# Minibinder design against a Photobacterium CBM-cenC domain-containing protein

The binder covers a surface built mostly of β-strands on its target, a CBM-cenC domain-containing protein from Photobacterium. Hydrophobic side chains lie there alongside charged groups and backbone available for hydrogen bonding.

Target sequence: MSNNLILNGCFTNGFSSWGGDDFSILADPVEGNYAHHNDISGLLFQILECGNTIKKNEHYQLTIKARSEKVDKMEPVLLINAGNNEFNIPCDNPDSHQLNSNWQELKFNFSIEEIEPKITGASIILKNFSDITNISLIKL

Starting binder, 68 residues: MSEEFKRISKKVRKFAAKEVREKYGNDDITLDDFAVVLFSDGEWVALSKSDGKISRFRDEEYVEKLLQ

In silico complex, binder last:
Amino acid sequence: MSNNLILNGCFTNGFSSWGGDDFSILADPVEGNYAHHNDISGLLFQILECGNTIKKNEHYQLTIKARSEKVDKMEPVLLINAGNNEFNIPCDNPDSHQLNSNWQELKFNFSIEEIEPKITGASIILKNFSDITNISLIKL
Amino acid sequence: MSEEFKRISKKVRKFAAKEVREKYGNDDITLDDFAVVLFSDGEWVALSKSDGKISRFRDEEYVEKLLQ
Repeated sequence: MSNNLILNGCFTNGFSSWGGDDFSILADPVEGNYAHHNDISGLLFQILECGNTIKKNEHYQLTIKARSEKVDKMEPVLLINAGNNEFNIPCDNPDSHQLNSNWQELKFNFSIEEIEPKITGASIILKNFSDITNISLIKL
Repeated sequence: MSEEFKRISKKVRKFAAKEVREKYGNDDITLDDFAVVLFSDGEWVALSKSDGKISRFRDEEYVEKLLQ
């Protein structure tokens, strides 16, 4: 059984739990609410409320529905806090997708390597997209 | 994480704190309030943990200042 580390990943509560650039929330008849930015420069991030449950030597999968006619690939980053250090974890499979004008379900895998000291928190940062929704982060 | 990354991230935090104070009037913000990310295209980003604000260093002029 896995818990989703992302809160409000469908934007049903506006941008609650999210920070970033000035996005709009629009409605798609199939996908529901989604975050929209007029150009590709927008960033969204979430400081994970239960990010301290992320453990070394584990694997996580970020699932996102996204689309864009302006950029070919999005870049998610998992930021890990451990003691006074920050670790930027790129996804394992950055080239596994190609954005287009249609909604696509994207899956990004993160491998947490040996990190000292103990992990105290984590954040997800999302870049290079036009529209996103249905965001989840689950331990594999 | 490289020592160069750590050095530049400190400069990024300093610039981000200045921007937050000037744009939003939050004089209580500290350097530890920021998380720093470097993206594959060379963009540096600081994220305010308390305010949810983003400072971005996409301009090459800013990046050069950070590297000094």

All structures and effects described here are computed predictions, plausible but not verified by measurement. Each design changes the binder and is compared with the baseline, the best design so far.

## I54V

Binder I54, in strand 3, rests against target G20, L43 and F45. The mutant is classified as affinity-enhancing in the prediction and becomes the baseline. Valine keeps target G20 and F45 but releases L43, while binder V37 gains target N88. A smaller side chain may let the sheet settle differently.

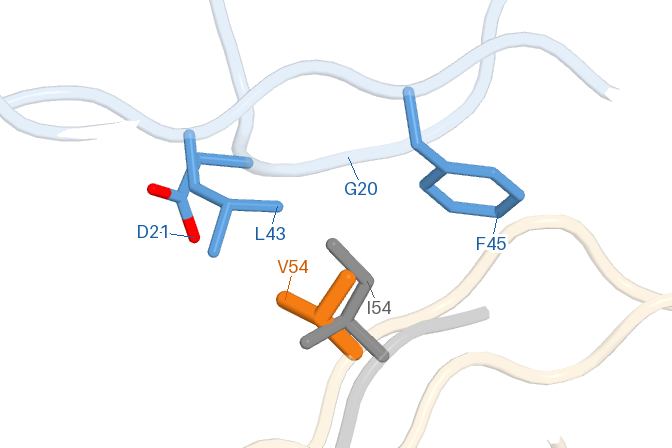
I54V, with the old side chain gray, the new one orange, and target G20, D21, L43 and F45 blue. Dashes in these pictures mark polar contacts in a single prediction; only those that persist from model to model count as bonds in the text.

## A35K + L38V

In strand 1, A35 grazes target L79 and E86, and L38 grazes target N88. It would seem that the pair leaves predicted affinity higher, and both changes carry forward. K35 lies against target I47 and L79 and hydrogen-bonds to N81, while V38 makes a backbone bond to target N88. Lysine's long stem and polar tip plausibly suit this mixed patch, though either change could be responsible.

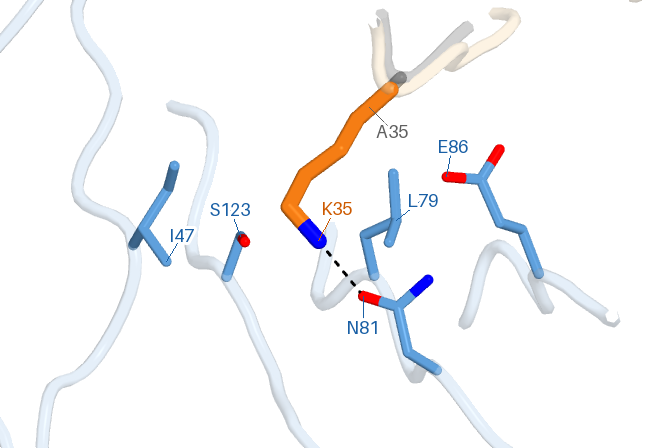
A35K beside target I47, L79 and N81.

## K6R + F39G + E43I

Helix residue K6 brushes target N85. F39, in strand 1, contacts target L43, E75, V77, I125 and K127, and binder E43, in strand 2, forms a salt bridge with that lysine. The model predicts severely impaired binding. No reliable pose emerges, perhaps because both the ring and the charge pair disappear.

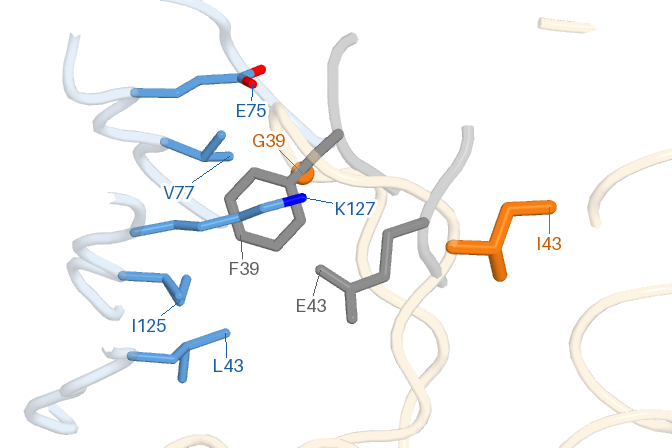
F39G + E43I laid onto the baseline pose, near target L43, V77, I125 and K127.

## V36M + V45L + G52T

V36, in strand 1, makes backbone hydrogen bonds to target E86 and N88. Binder V45, in strand 2, touches target L43, and G52, in strand 3, bonds to the backbone of target G20. The predicted classification is strongly affinity-reducing. The binder's placement becomes uncertain; three larger side chains may crowd the fit.

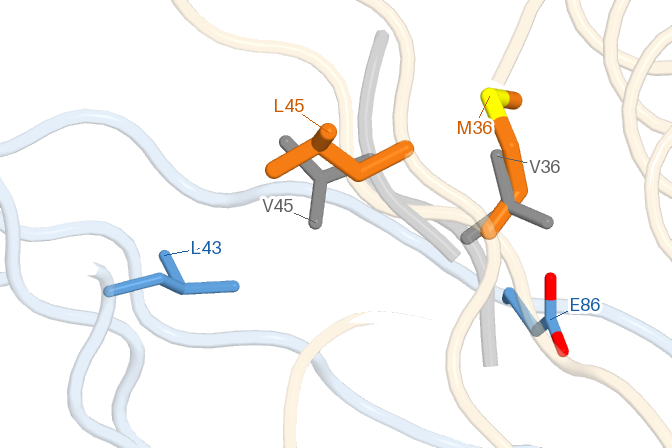
V36M + V45L with target L43 and E86.

## V36K + E43Q + S48R

V36 bonds to target E86 and N88, E43 pairs with target K127, and S48, in strand 2, skims target F45. These changes would seem to leave predicted affinity far lower. Without a trustworthy pose, charge offers only a guess: the binder grows more positive and loses a salt bridge.

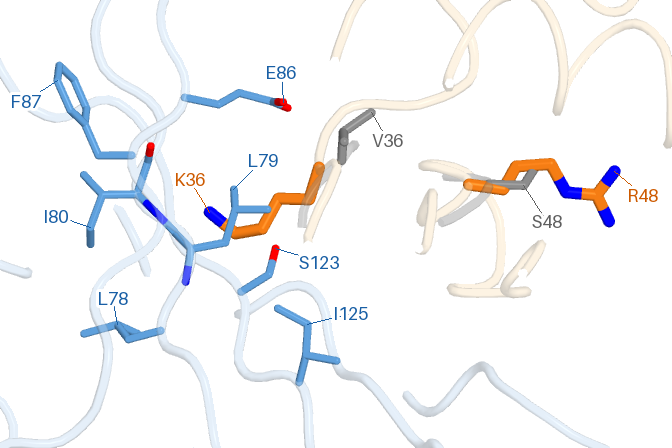
V36K + S48R laid onto the baseline pose, near target L79, E86 and F87.

## F5D

F5, in helix 1, leans on target N88. Model output indicates impaired binding. Aspartate finds no steady partner, binder M1 loses target F87, and V36 loses its bond to target N88. The ring probably helps seat this edge of the interface.

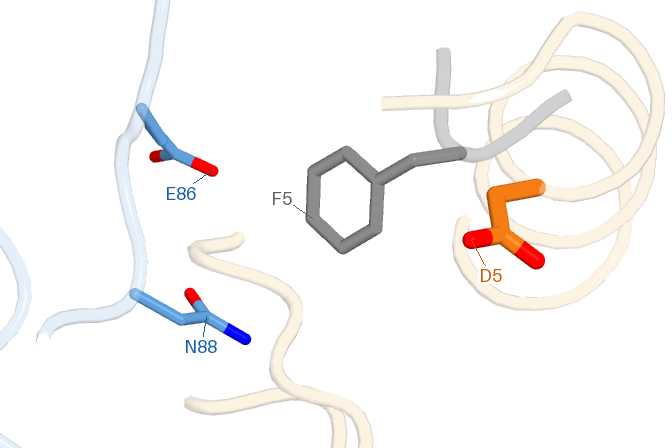
F5D with target E86 and N88.

## K35E + F39I

K35 engages target I47, L79 and N81, while F39 covers the patch around target V77 and I125. This mutant is predicted to be strongly affinity-reducing. No dependable pose remains. Glutamate may repel target E86, and isoleucine may lack the ring's reach.

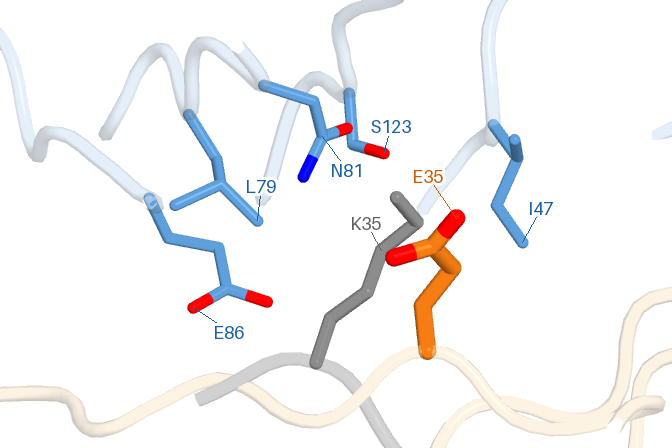
K35E near target I47, L79, N81 and E86.

## V36T + V37T + F39L

Along strand 1, V36 bonds to target E86 and N88, V37 touches target V77 and N88, and F39 fills its patch. It would seem that modelled affinity ends up much lower. T36 bonds only to target E86, T37 shifts to target L79, and L39 retains only target K127. Lost hydrophobic coverage is a likely cause.

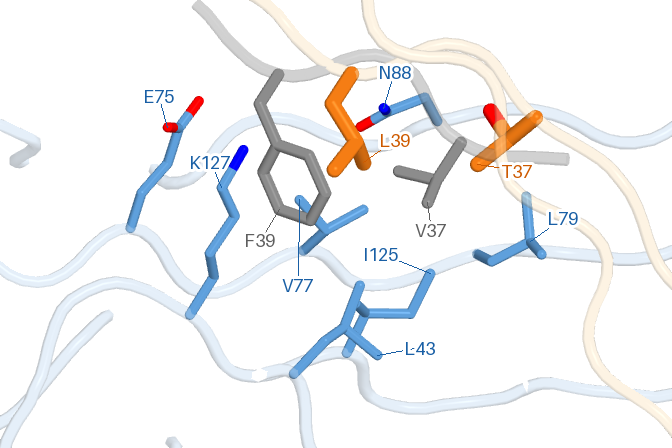
V37T + F39L with target V77, L79, I125 and K127.

## K35L + G52S

K35 touches target I47 and L79 and bonds to N81; G52 bonds to target G20. The model reports greatly impaired binding. Leucine keeps the packing without the hydrogen bond. Serine preserves the backbone bond, but binder L47, V54 and R56 each lose some packing. The missing polar tip or a displaced sheet could be responsible.

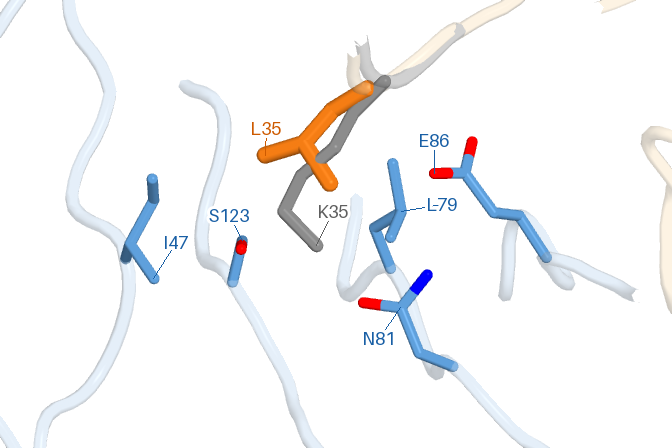
K35L beside target I47, L79 and N81.

## S40D + E43K

Loop residue S40 hydrogen-bonds to target E75, and E43 pairs with target K127. The computed classification is sharply affinity-reducing. The binder cannot be placed reliably. Both changes would bring like charges together, suggesting repulsion.

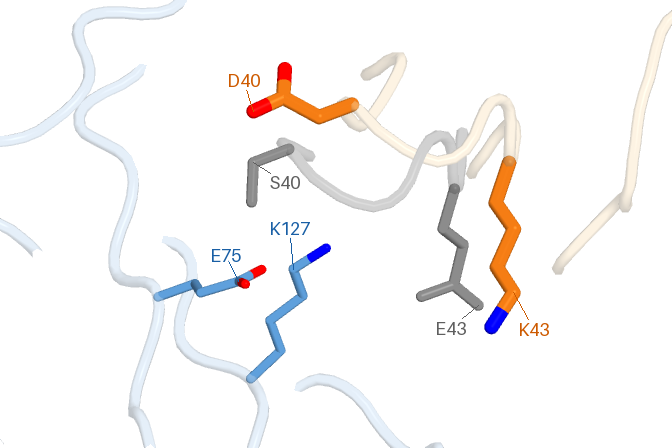
S40D + E43K with target E75 and K127.

## V36F

V36 holds target E86 and N88 through backbone bonds. Phenylalanine would seem to leave predicted affinity far lower. This change alone leaves no convincing pose, so the strand may need a compact residue here to align its backbone.

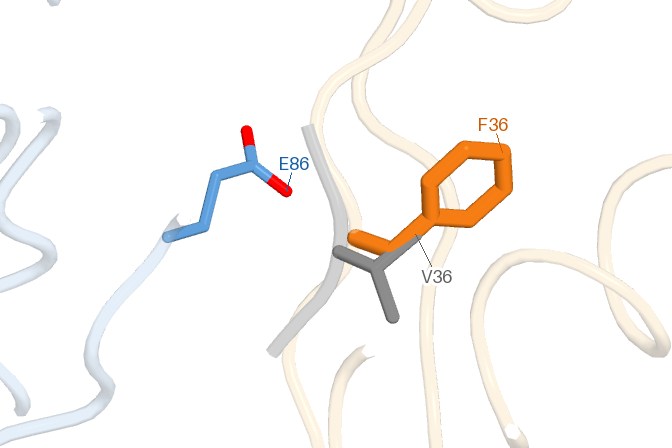
V36F beside target E86.

## R13Y + F34Y

Helix residue R13 forms a salt bridge with target E86, which F34, in strand 1, only grazes. Model output points to heavily impaired binding. The pose is unresolved, so contacts cannot say which tyrosine is at fault.

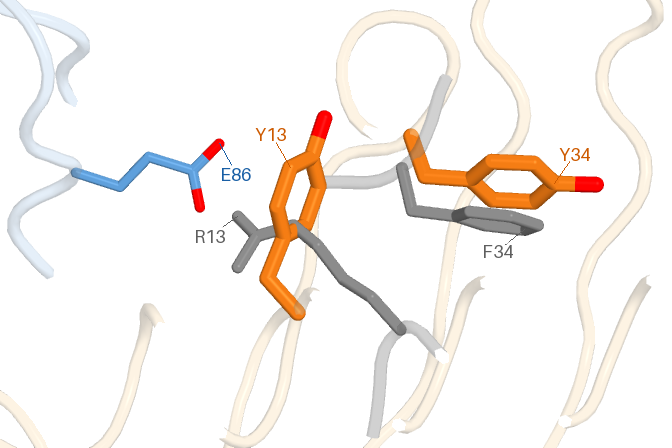
R13Y + F34Y with target E86.

## E19K + K35Y + R56K

Helix residue E19 has no steady contact, and K35 engages target I47, L79 and N81. R56, in strand 3, pairs with target D21, bonds to S41 and touches L43. The prediction classes this mutant as strongly affinity-reducing. K19 stays unengaged, Y35 packs without a hydrogen bond, and K56 keeps only the salt bridge. The lost hydrogen bonds may outweigh tyrosine's broader packing.

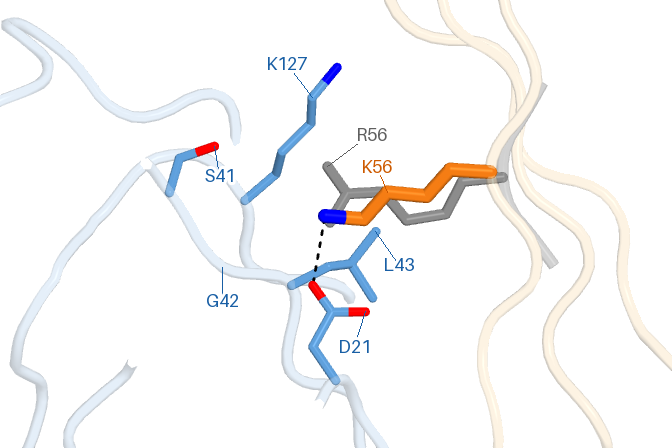
R56K near target D21, S41 and L43.

## F34Q + E43N

F34 skims target E86, while E43 pairs with target K127. It would seem that computed affinity falls steeply. No reliable pose appears. The lost salt bridge may matter, or F34 may support the binder's own fold.

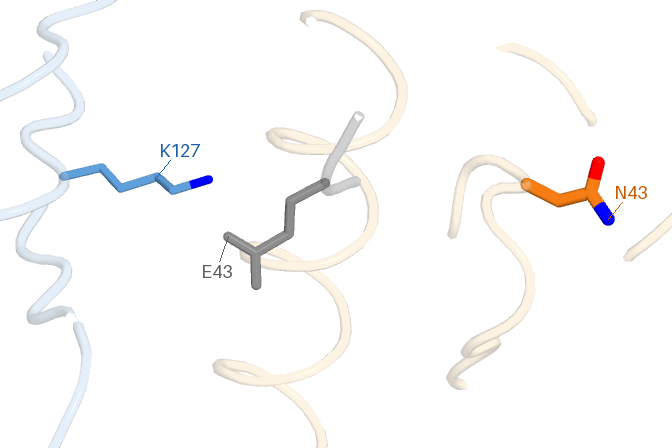
E43N laid onto the baseline pose, beside target K127.

## D27K + K35S + V37A

Loop residue D27 has no steady partner, K35 engages target I47, L79 and N81, and V37 meets target V77 and N88. The model predicts impaired binding. K27 remains free, S35 keeps target L79 and N81 but loses I47, and A37 makes only glancing contacts. The shorter side chains probably underfill the interface.

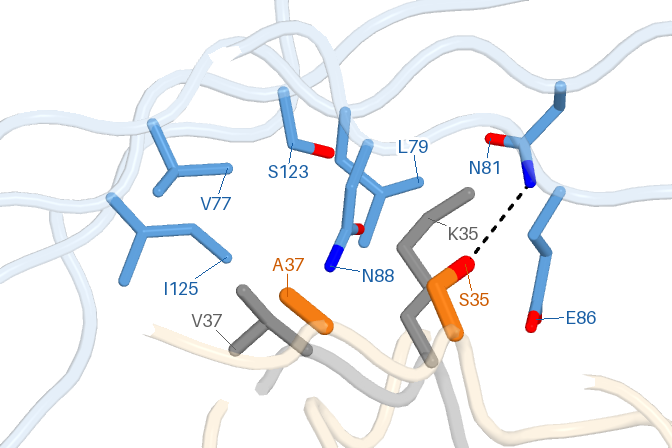
K35S + V37A with target V77, L79, N81 and N88.

## S9A + D28E + S48L

Helix residue S9 and loop residue D28 lack steady contacts, and S48 brushes target F45. The predicted classification is strongly affinity-reducing. Placement becomes uncertain, which these sparse contacts do not explain.

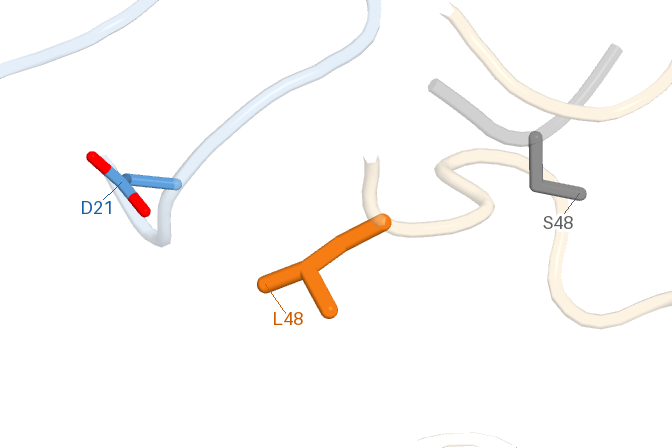
S48L laid onto the baseline pose, near target D21.

## F39Y + S40N

F39 covers the patch around target V77 and I125, and S40 bonds to target E75. The pair would seem to leave predicted affinity much lower. No credible pose results; there may be little room for an added hydroxyl or a longer loop side chain.

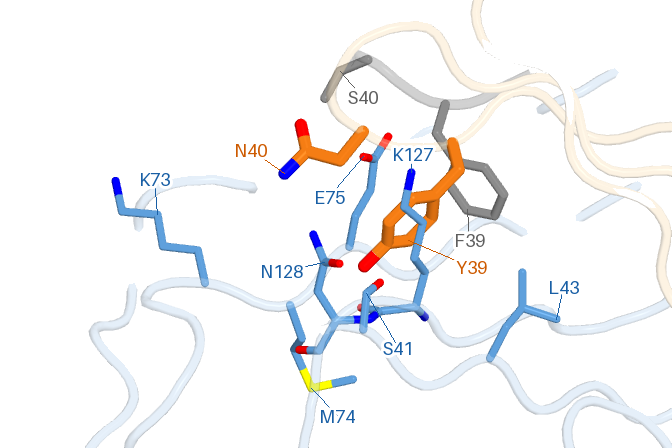
F39Y + S40N laid onto the baseline pose, near target L43, E75 and K127.

## R13K + S48N + S55V

R13 pairs with target E86, S48 grazes target F45, and S55, in strand 3, has no steady contact. Model output shows improved binding, and this design becomes the baseline. K13 merely brushes target E86, N48 still grazes target F45, and V55 stays unengaged, while binder V37 gains target I125. Valine's preference for strands might firm the sheet, but the contacts give no clear explanation.

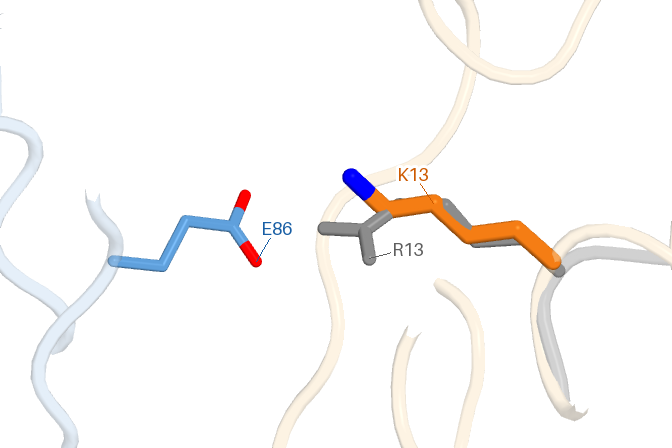
R13K beside target E86.

## What this target wants

The best design carries R13K + A35K + L38V + S48N + I54V + S55V and is predicted to bind far better than the start.

Final sequence: MSEEFKRISKKVKKFAAKEVREKYGNDDITLDDFKVVVFSDGEWVALNKSDGKVVRFRDEEYVEKLLQ

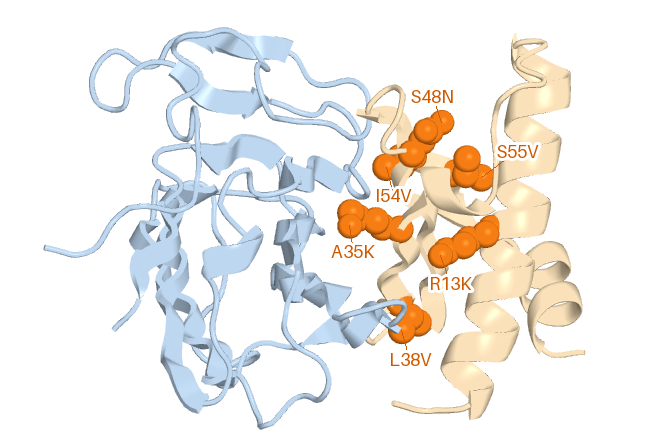
The final complex, with the target pale blue, the binder pale orange, and side chains differing from the start as orange spheres.

The predictions favor an interface centered on binder strand 1. Compact valines at 36 and 38 make backbone bonds, V37 and F39 cover the hydrophobic patch around target V77 and I125, and K35 combines packing with a hydrogen bond. Binder F5 supplies a supporting ring, while V45, L47 and V54 cover target L43 and F45, with valine preferred over isoleucine at 54.

Around this core, the favored designs keep matched polar partners: S40 with target E75, acidic D41 and E43 with target K127, R56 with target D21 and S41, and the G52 backbone with target G20.

Single changes argue against phenylalanine at binder position 36 and aspartate at 5. Combined changes suggest, less directly, avoiding replacements for K35, F39, E43 or G52, and large side chains at 48.